# Nanobody design against serine protease inhibitor Kazal-type 1

The starting design was a 120-residue nanobody (VHH) that sat against serine protease inhibitor Kazal-type 1, from Laurasiatheria, using all three CDRs and part of its framework. All structures and binding outcomes described here were predicted by computation, and none was measured in an assay.

Target sequence: MALVALQHVESSQTRDQTYGEESTYSPNCHQYSLPGCPRDFNPVCGSDLSTYPNECTLCMKIREDGRDIKIIRSGPC

Starting design: QVQLQESGGGLVQPGGSLRLSCAASGFTLSNYYNYWVRQAPEKGLEWVSTIFPGDGTTYYKDSVKGRFTVSRDNAKNTLYLQMNSLKPEDAAQYYCAALGLSDGLLLDYRGQGTQVTVSS

Co-folded model of the target and the binder:
């Protein structure tokens, strides 16, 4: 629930944040109208060991690749 | 092929200034998010500043706002971080990074870092 709440902030930016909080969860992709993603910078580390600039961009990659990618920590890998 | 090379770190006294450079090769910086992160020993990776693709909108961590300026020279394909009024808490290894999805291609690269030391 807490991480889902962050996904509703339009054009949000990381502010005074130290990255690296570790947790593994599936992104909430159904909330987005893909392929349109907001232009925000809230990077996450995917289970594919790639960094995504925001959750929506990870969701686009899941859609394009047709495979599950989870978020494994906040910020870049 | 793809490379980010930081430079410009060093030792400076509190209140001093440094300009970090990040030269990119193998891709066009302005097509991606470009950002600076830093890491002090035994601490987590901390976001410092981001410049957005295209129009170059900039954002800063609150504690560096007004002291640091991120900029991009598209002709030189180089990202800069001008650091003024440096404080001991700014000492860290600074990394530049490029990130984004452009034409279906995900780019996620971070340089080797450059050390910034602040001591009296």
């Amino acid at each position: 629930m807490a991480l889902v709440a962050l996904q509703h902030v339009e054009s949000s930016q990381t502010r005074d944040q130290t990255y690296g909080e570790e947790s593994t969860y599936s992104p909430n992709c159904h909330q987005y109208s893909l392929p349109g993603c907001p232009r925000d910078f809230n990077p996450v580390c995917g289970s594919d060991l790639s960094t995504y600039p925001n959750e929506c961009t990870l969701c686009m990659k899941i859609r394009e690749d047709g495979r599950d990618i989870k978020i494994i920590r906040s910020g870049p890998c | 092929q793809v490379q980010l090379q930081e430079s410009g770190g060093g030792l400076v006294q509190p209140g001093g200034s440094l300009r970090l450079s990040c030269a990119a090769s193998g891709f066009t910086l302005s097509n991606y998010y470009n950002y600076w992160v830093r890491q002090a020993p035994e601490k987590g990776l901390e976001w410092v500043s981001t410049i957005f693709p295209g129009d170059g909108t900039t954002y800063y961590k609150d504690s560096v706002k007004g002291r640091f300026t991120v900029s991009r020279d598209n002709a030189k394909n180089t990202l800069y971080l001008q650091m003024n009024s440096l404080k001991p808490e700014d000492a860290a290894q600074y990394y530049c990074a490029a990130l984004g999805l452009s034409d279906g291609l995900l780019l996620d690269y971070r340089g080797q870092g450059t050390q910034v030391t602040v001591s009296s």

Residues are numbered sequentially along each chain, not by an antibody scheme. The binder's Y33, Y35, T50, F52 and L99 gathered around the ring of target F41, while its D55 formed a salt bridge with target R39. CDR3 lay along target S50 to P53 and reached the helix at T57, with binder D108 hydrogen-bonded to target T51. Framework residues L45, W47, K61 and D62 met the target's N-terminal stretch between T14 and Y19. Each mutant was made from the best design so far and compared with it.

1. The first mutant combined T50F in CDR2 with G100A in CDR3. T50 had rested against target F41, and G100 had only grazed target P53. The predicted effect was negative. The mutant could not be placed reliably on the target, so its contacts were unknown. Both mutations added bulk and may have crowded the interface, but their effects could not be separated.

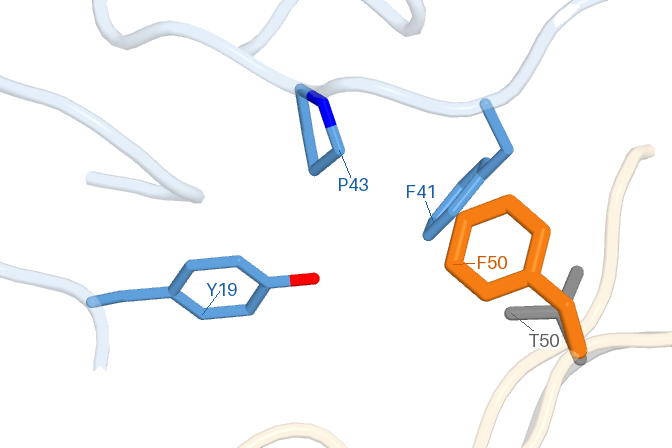
T50F is shown with the mutant laid onto the earlier design's pose, the old side chain in gray, the new one in orange, and target Y19, F41 and P43 in blue. In every panel, a dashed line is a polar contact in that particular model; the discussion ignores those that don't recur across predictions.

2. L101D and D108E were made together in CDR3. L101 had leaned on T57 in the target's helix, and D108 had hydrogen-bonded to both the backbone and the side chain of target T51. By the score, this mutant was inferior to the starting design. No dependable pose emerged. A charge in place of a nonpolar contact could have been costly, as could a longer acid that overshot its partners.

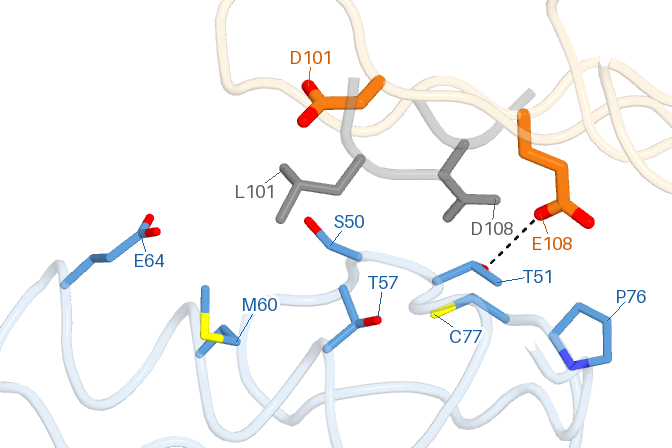
L101D and D108E are shown with target S50, T51, T57, M60 and E64.

3. G100W put the largest side chain on a CDR3 glycine that had made only glancing contact with target P53. Its predicted effect was negative, and the binder's position became uncertain. There may have been no room for the indole, or the loop may have needed backbone angles that glycine adopts more easily than other residues.

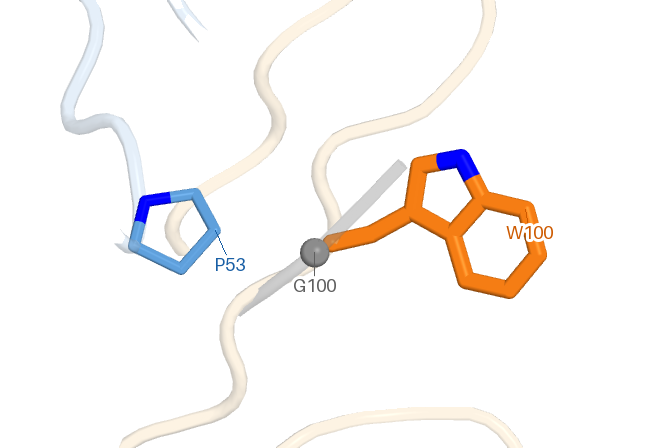
G100W is overlaid on the earlier design's pose, beside target P53.

4. F52R changed the CDR2 ring that had lain against target R39 and F41. The mutant proved inferior by the score and gave no trustworthy model of the complex. Arginine removed an aromatic partner for target F41 and would have brought a positive charge near target R39, either of which could account for the result.

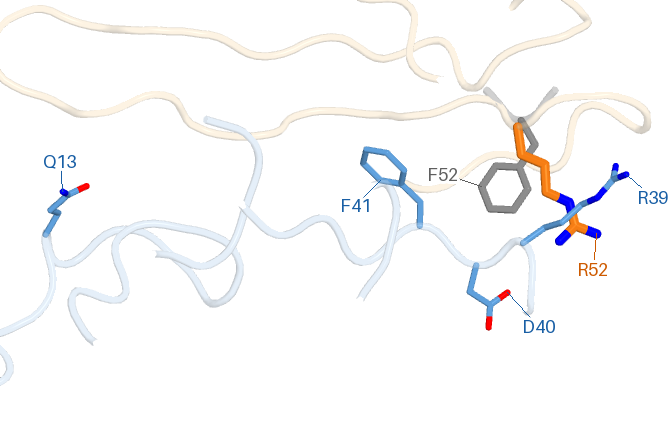
F52R is shown with target Q13, R39, D40 and F41.

5. S30R in CDR1 was paired with F52Y in CDR2. S30 had made no lasting contact with the target, whereas F52 had touched target R39 and F41. The predicted effect was positive, and both mutations were carried forward. Binder Y52 lay against target R39, D40 and F41 and hydrogen-bonded to the backbone of R39 and F41. Binder Y33 also gained a bond to the backbone of target R39, while binder D55 lost its salt bridge to that residue. Tyrosine plausibly helped by keeping the ring and adding a hydroxyl for the exposed backbone of the target loop. R30 found no steady partner, but neither mutation was tested alone, so the gain belonged to the pair.

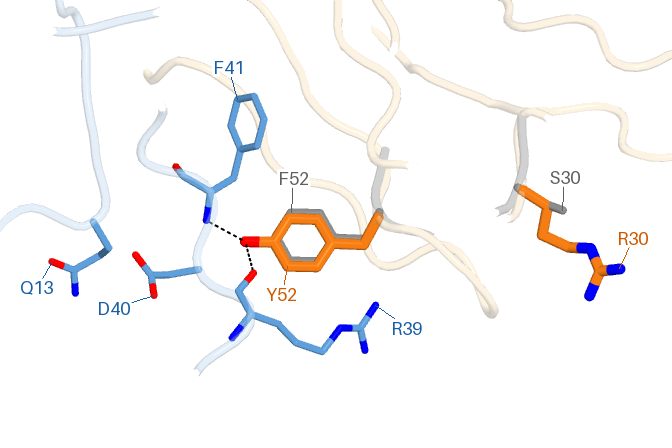
F52Y and S30R are shown with target Q13, R39, D40 and F41.

6. Y52L replaced the binder's new tyrosine, which had covered target R39 to F41 and bonded to the backbone there. The result was inferior by the score to the best design so far. Leucine only brushed target R39, and the pose shifted. Binder Y33 gained contact with target R39, but in the framework L45 and W47 lost their interactions with target Y19, and K61 lost its salt bridge to target D16. This suggested that the aromatic residue helped to orient the whole binder, a job that nonpolar bulk alone did not do.

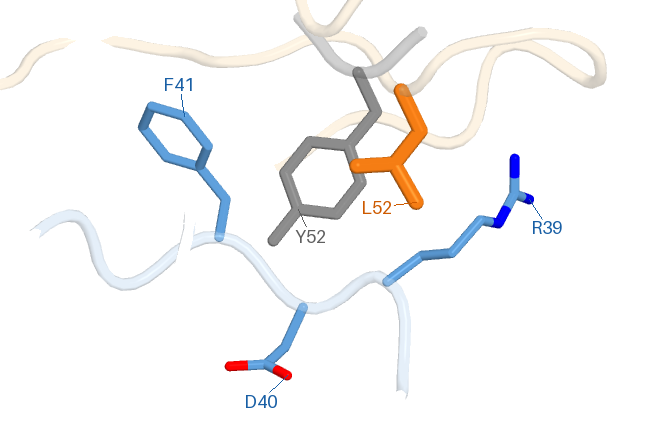
Binder Y52L is shown with target R39, D40 and F41.

7. T50W enlarged the small CDR2 residue that had sat against target F41. The predicted effect was strongly negative, and no reliable pose was found. Target F41 was already surrounded by binder side chains, so tryptophan probably did not fit. The earlier mutant containing T50F was consistent with that reading.

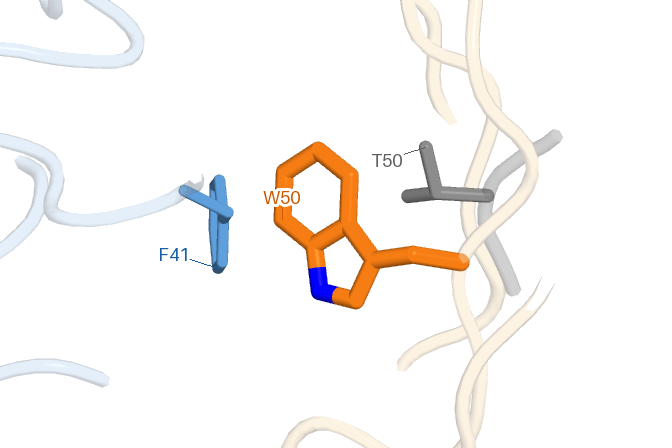
T50W is shown beside target F41.

8. L99V shortened a CDR3 side chain that had touched target F41, T51 and P53. This mutant was superior by the score and became the best design so far. V99 gave up target F41 and settled against target T51, Y52 and P53. Further along CDR3, L101 gained contact with target M60 and K61, and the backbone of G104 formed a hydrogen bond with target K61. The shorter, beta-branched residue seemed to let the loop sit closer to the target's strand and helix.

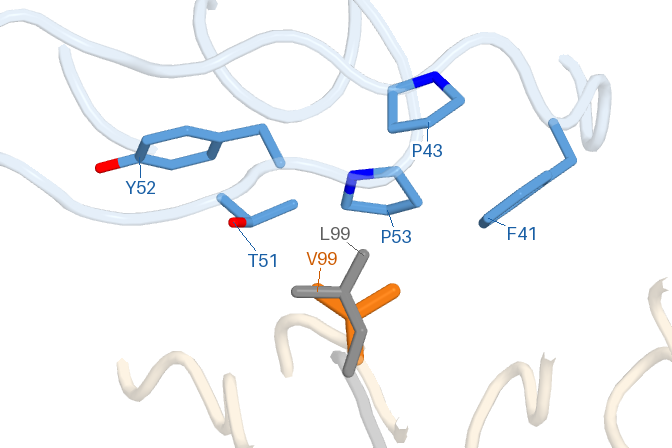
L99V is shown with target F41, P43, T51, Y52 and P53.

9. V99F placed a ring where the binder's valine had met target T51, Y52 and P53. By the score it was far inferior, and the complex could not be modelled with confidence. With valine ahead of leucine and phenylalanine well behind valine, the likeliest explanation was limited space at this position.

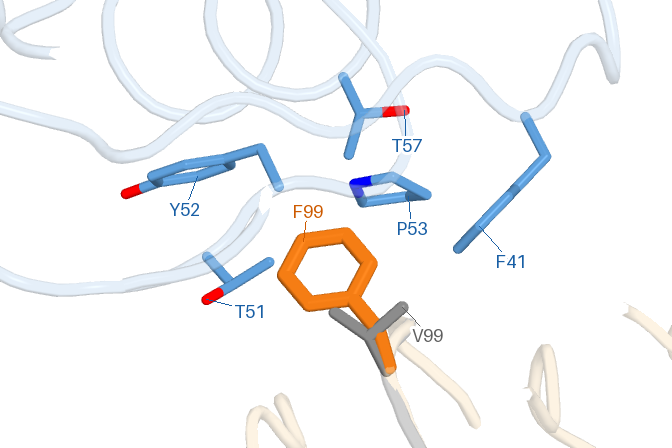
V99F is laid onto the earlier design's pose, with target F41, T51, Y52, P53 and T57.

10. S102Q lengthened a polar CDR3 residue that had no regular partner on the target. The predicted effect was positive, and the mutation was kept alongside S30R, F52Y and L99V. Q102 made no steady contact with the target either, so the contacts did not explain the gain.

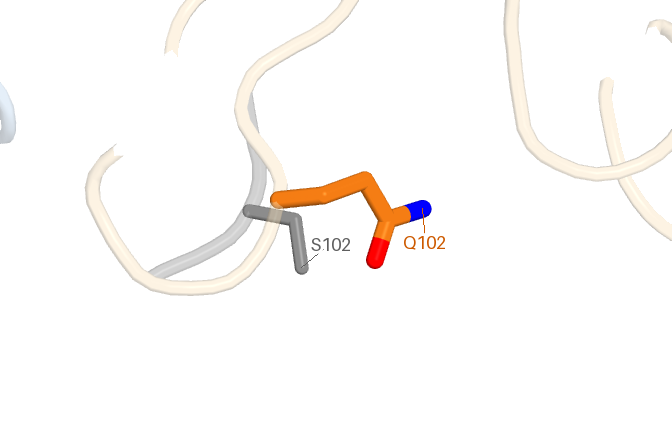
S102Q is shown with no target residue close enough to be drawn.

11. D108T exchanged the CDR3 aspartate that had touched target T51 and hydrogen-bonded to its backbone and side chain. The mutation had a large negative predicted effect and left the pose unresolved. A carboxylate can accept hydrogen bonds from a backbone amide and a hydroxyl at once, an arrangement that the shorter, neutral threonine probably could not reproduce.

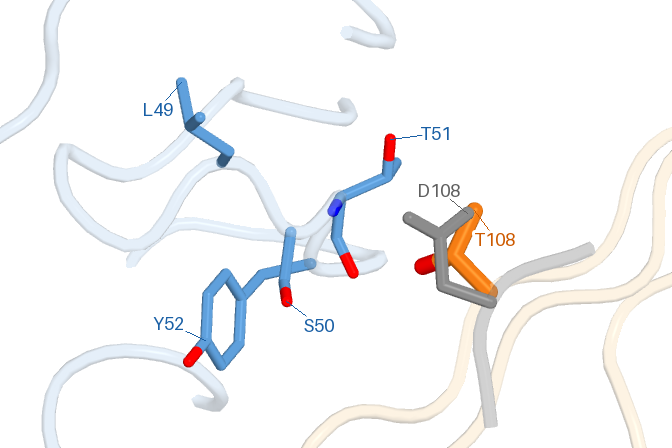
D108T is overlaid on the earlier design's pose, with target L49, S50, T51 and Y52.

12. D108S put serine in place of the same aspartate, the binder's hydrogen-bonding partner for target T51. The mutant was far inferior by the score. S108 still touched target T51 and bonded to its backbone, but the bond to its side chain was gone. A new hydrogen bond from binder R110 to the backbone of target C77 did not compensate. Since serine is unbranched, the loss of the carboxylate explained the two results better than threonine's branching did.

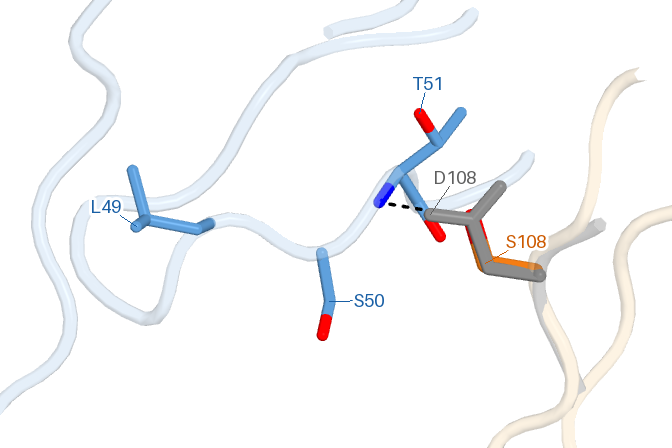
D108S is shown with target L49, S50 and T51.

13. Y52A cut the CDR2 tyrosine back to a methyl group. The tyrosine had lain against target R39 and F41 and bonded to the backbone of both. The predicted effect was strongly negative. A52 had no lasting contact with the target, although binder Y33 picked up contact with target R39 and a bond to the backbone of target D40. As with arginine and leucine, the cost most likely came from losing the ring, and here its hydroxyl too.

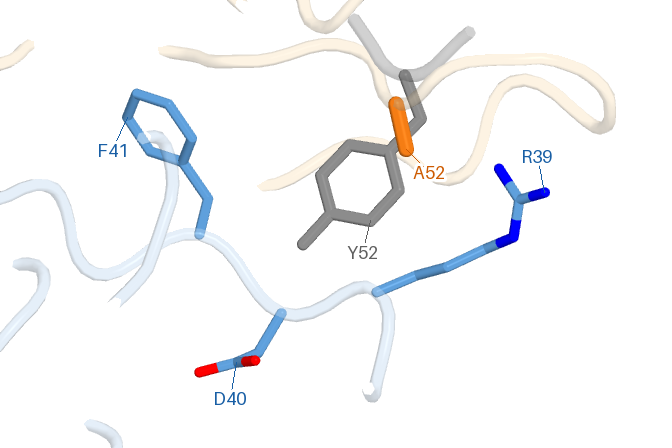
Binder Y52A is shown with target R39, D40 and F41.

14. Y35R replaced the CDR1 tyrosine that had touched both F41 and P76 of the target. This mutant came out far inferior by the score, with no reliable placement on the target. Phenylalanine and proline offer nonpolar faces that suit an aromatic ring, and a flexible, charged arginine was probably a poor match for them.

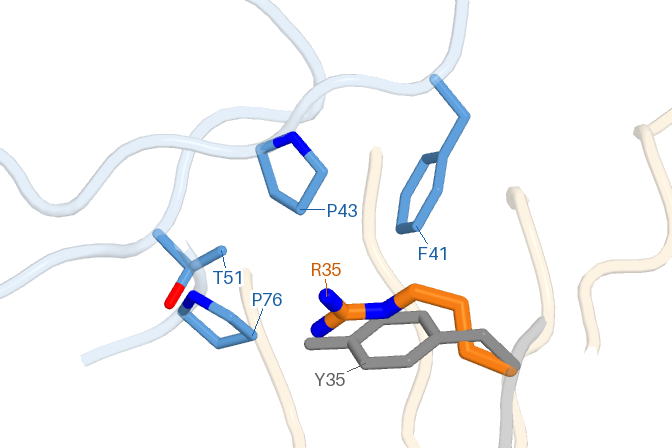
Y35R is laid onto the earlier design's pose, with target F41, P43, T51 and P76.

15. L106F introduced a ring at a CDR3 leucine that had rested on target Y52. The predicted effect was negative by a wide margin. F106 reached target S50, Y52 and K61, and binder D55 regained its salt bridge with target R39, but the hydrogen bond from the backbone of binder G104 to target K61 disappeared. The ring may have pushed that lysine or the loop out of place. Touching more of the target did not amount to a better fit.

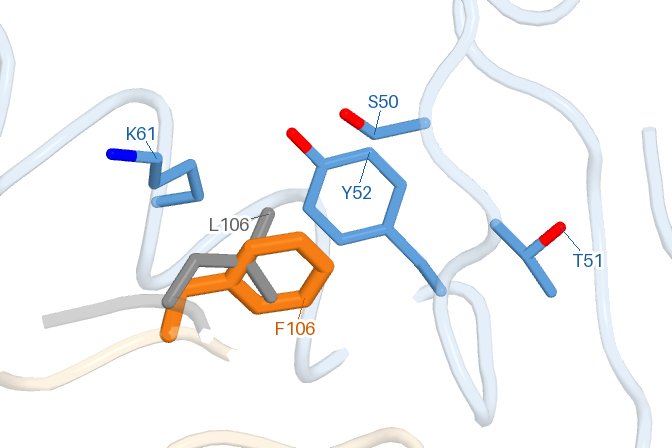
L106F is shown with target S50, T51, Y52 and K61.

16. L105Y altered a CDR3 leucine that had only skimmed target K61. The predicted effect was roughly neutral, and leucine was retained. Y105 made no steady contact with the target, suggesting that this side chain contributed little to the interface in either form.

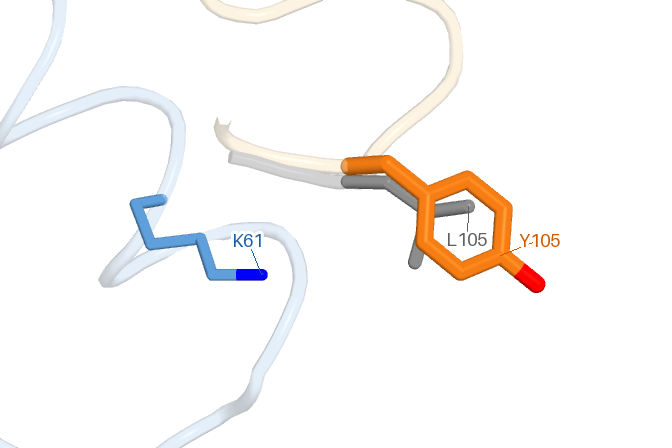
L105Y is shown with target K61.

17. G100Y put tyrosine at the CDR3 glycine that had lightly touched target P53. By the score, the mutant was far inferior to the best design so far, and its pose was uncertain. Like the tryptophan mutant and the double mutant containing alanine, it pointed to a lack of room or to a loop shape that depended on glycine.

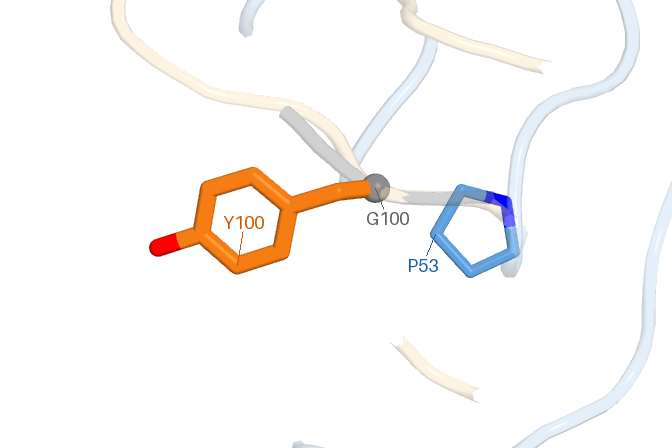
G100Y is overlaid on the earlier design's pose, beside target P53.

The best design overall was mutant 10, which carried S30R, F52Y, L99V and S102Q. It was far superior to the starting design by the score, and its interface was predicted with moderate confidence.

Final design: QVQLQESGGGLVQPGGSLRLSCAASGFTLRNYYNYWVRQAPEKGLEWVSTIYPGDGTTYYKDSVKGRFTVSRDNAKNTLYLQMNSLKPEDAAQYYCAAVGLQDGLLLDYRGQGTQVTVSS

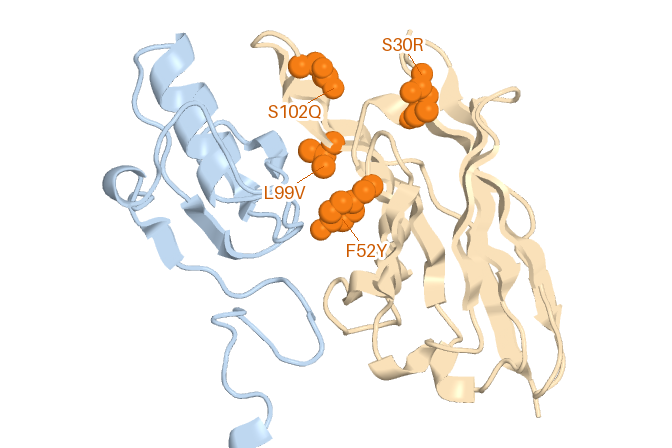
The whole final complex is shown with the target in pale blue, the binder in pale orange and the side chains that differ from the start as orange spheres.

The predictions favored a binder that enclosed target F41 and hydrogen-bonded to the backbone of the loop around it. Tyrosine was the preferred residue at binder position 52, where it supplied both a ring and a hydroxyl. Binder position 35 did better with its tyrosine than with arginine, and position 50 with a small threonine than with a bulky ring. Binder Y33 and P53 also held this loop, and framework L45, W47 and K61 held target D16, Q17 and Y19, but none of those binder positions was varied.

Along the target's strand and helix, the predictions favored a closely fitting CDR3, with a compact valine at 99, glycine at 100, leucine at 106 against target Y52, and aspartate at 108 to engage both backbone and side chain of target T51. Binder L101 covered target T57 and M60, and the backbone of G104 bonded to target K61. Binder R30 and Q102 had no evident role in the contacts, and position 105 tolerated tyrosine. The changes predicted to be worth avoiding in the binder were aromatic rings at 50, 99, 100 or 106, arginine at 35, a nonaromatic residue at 52, and serine or threonine in place of the aspartate at 108.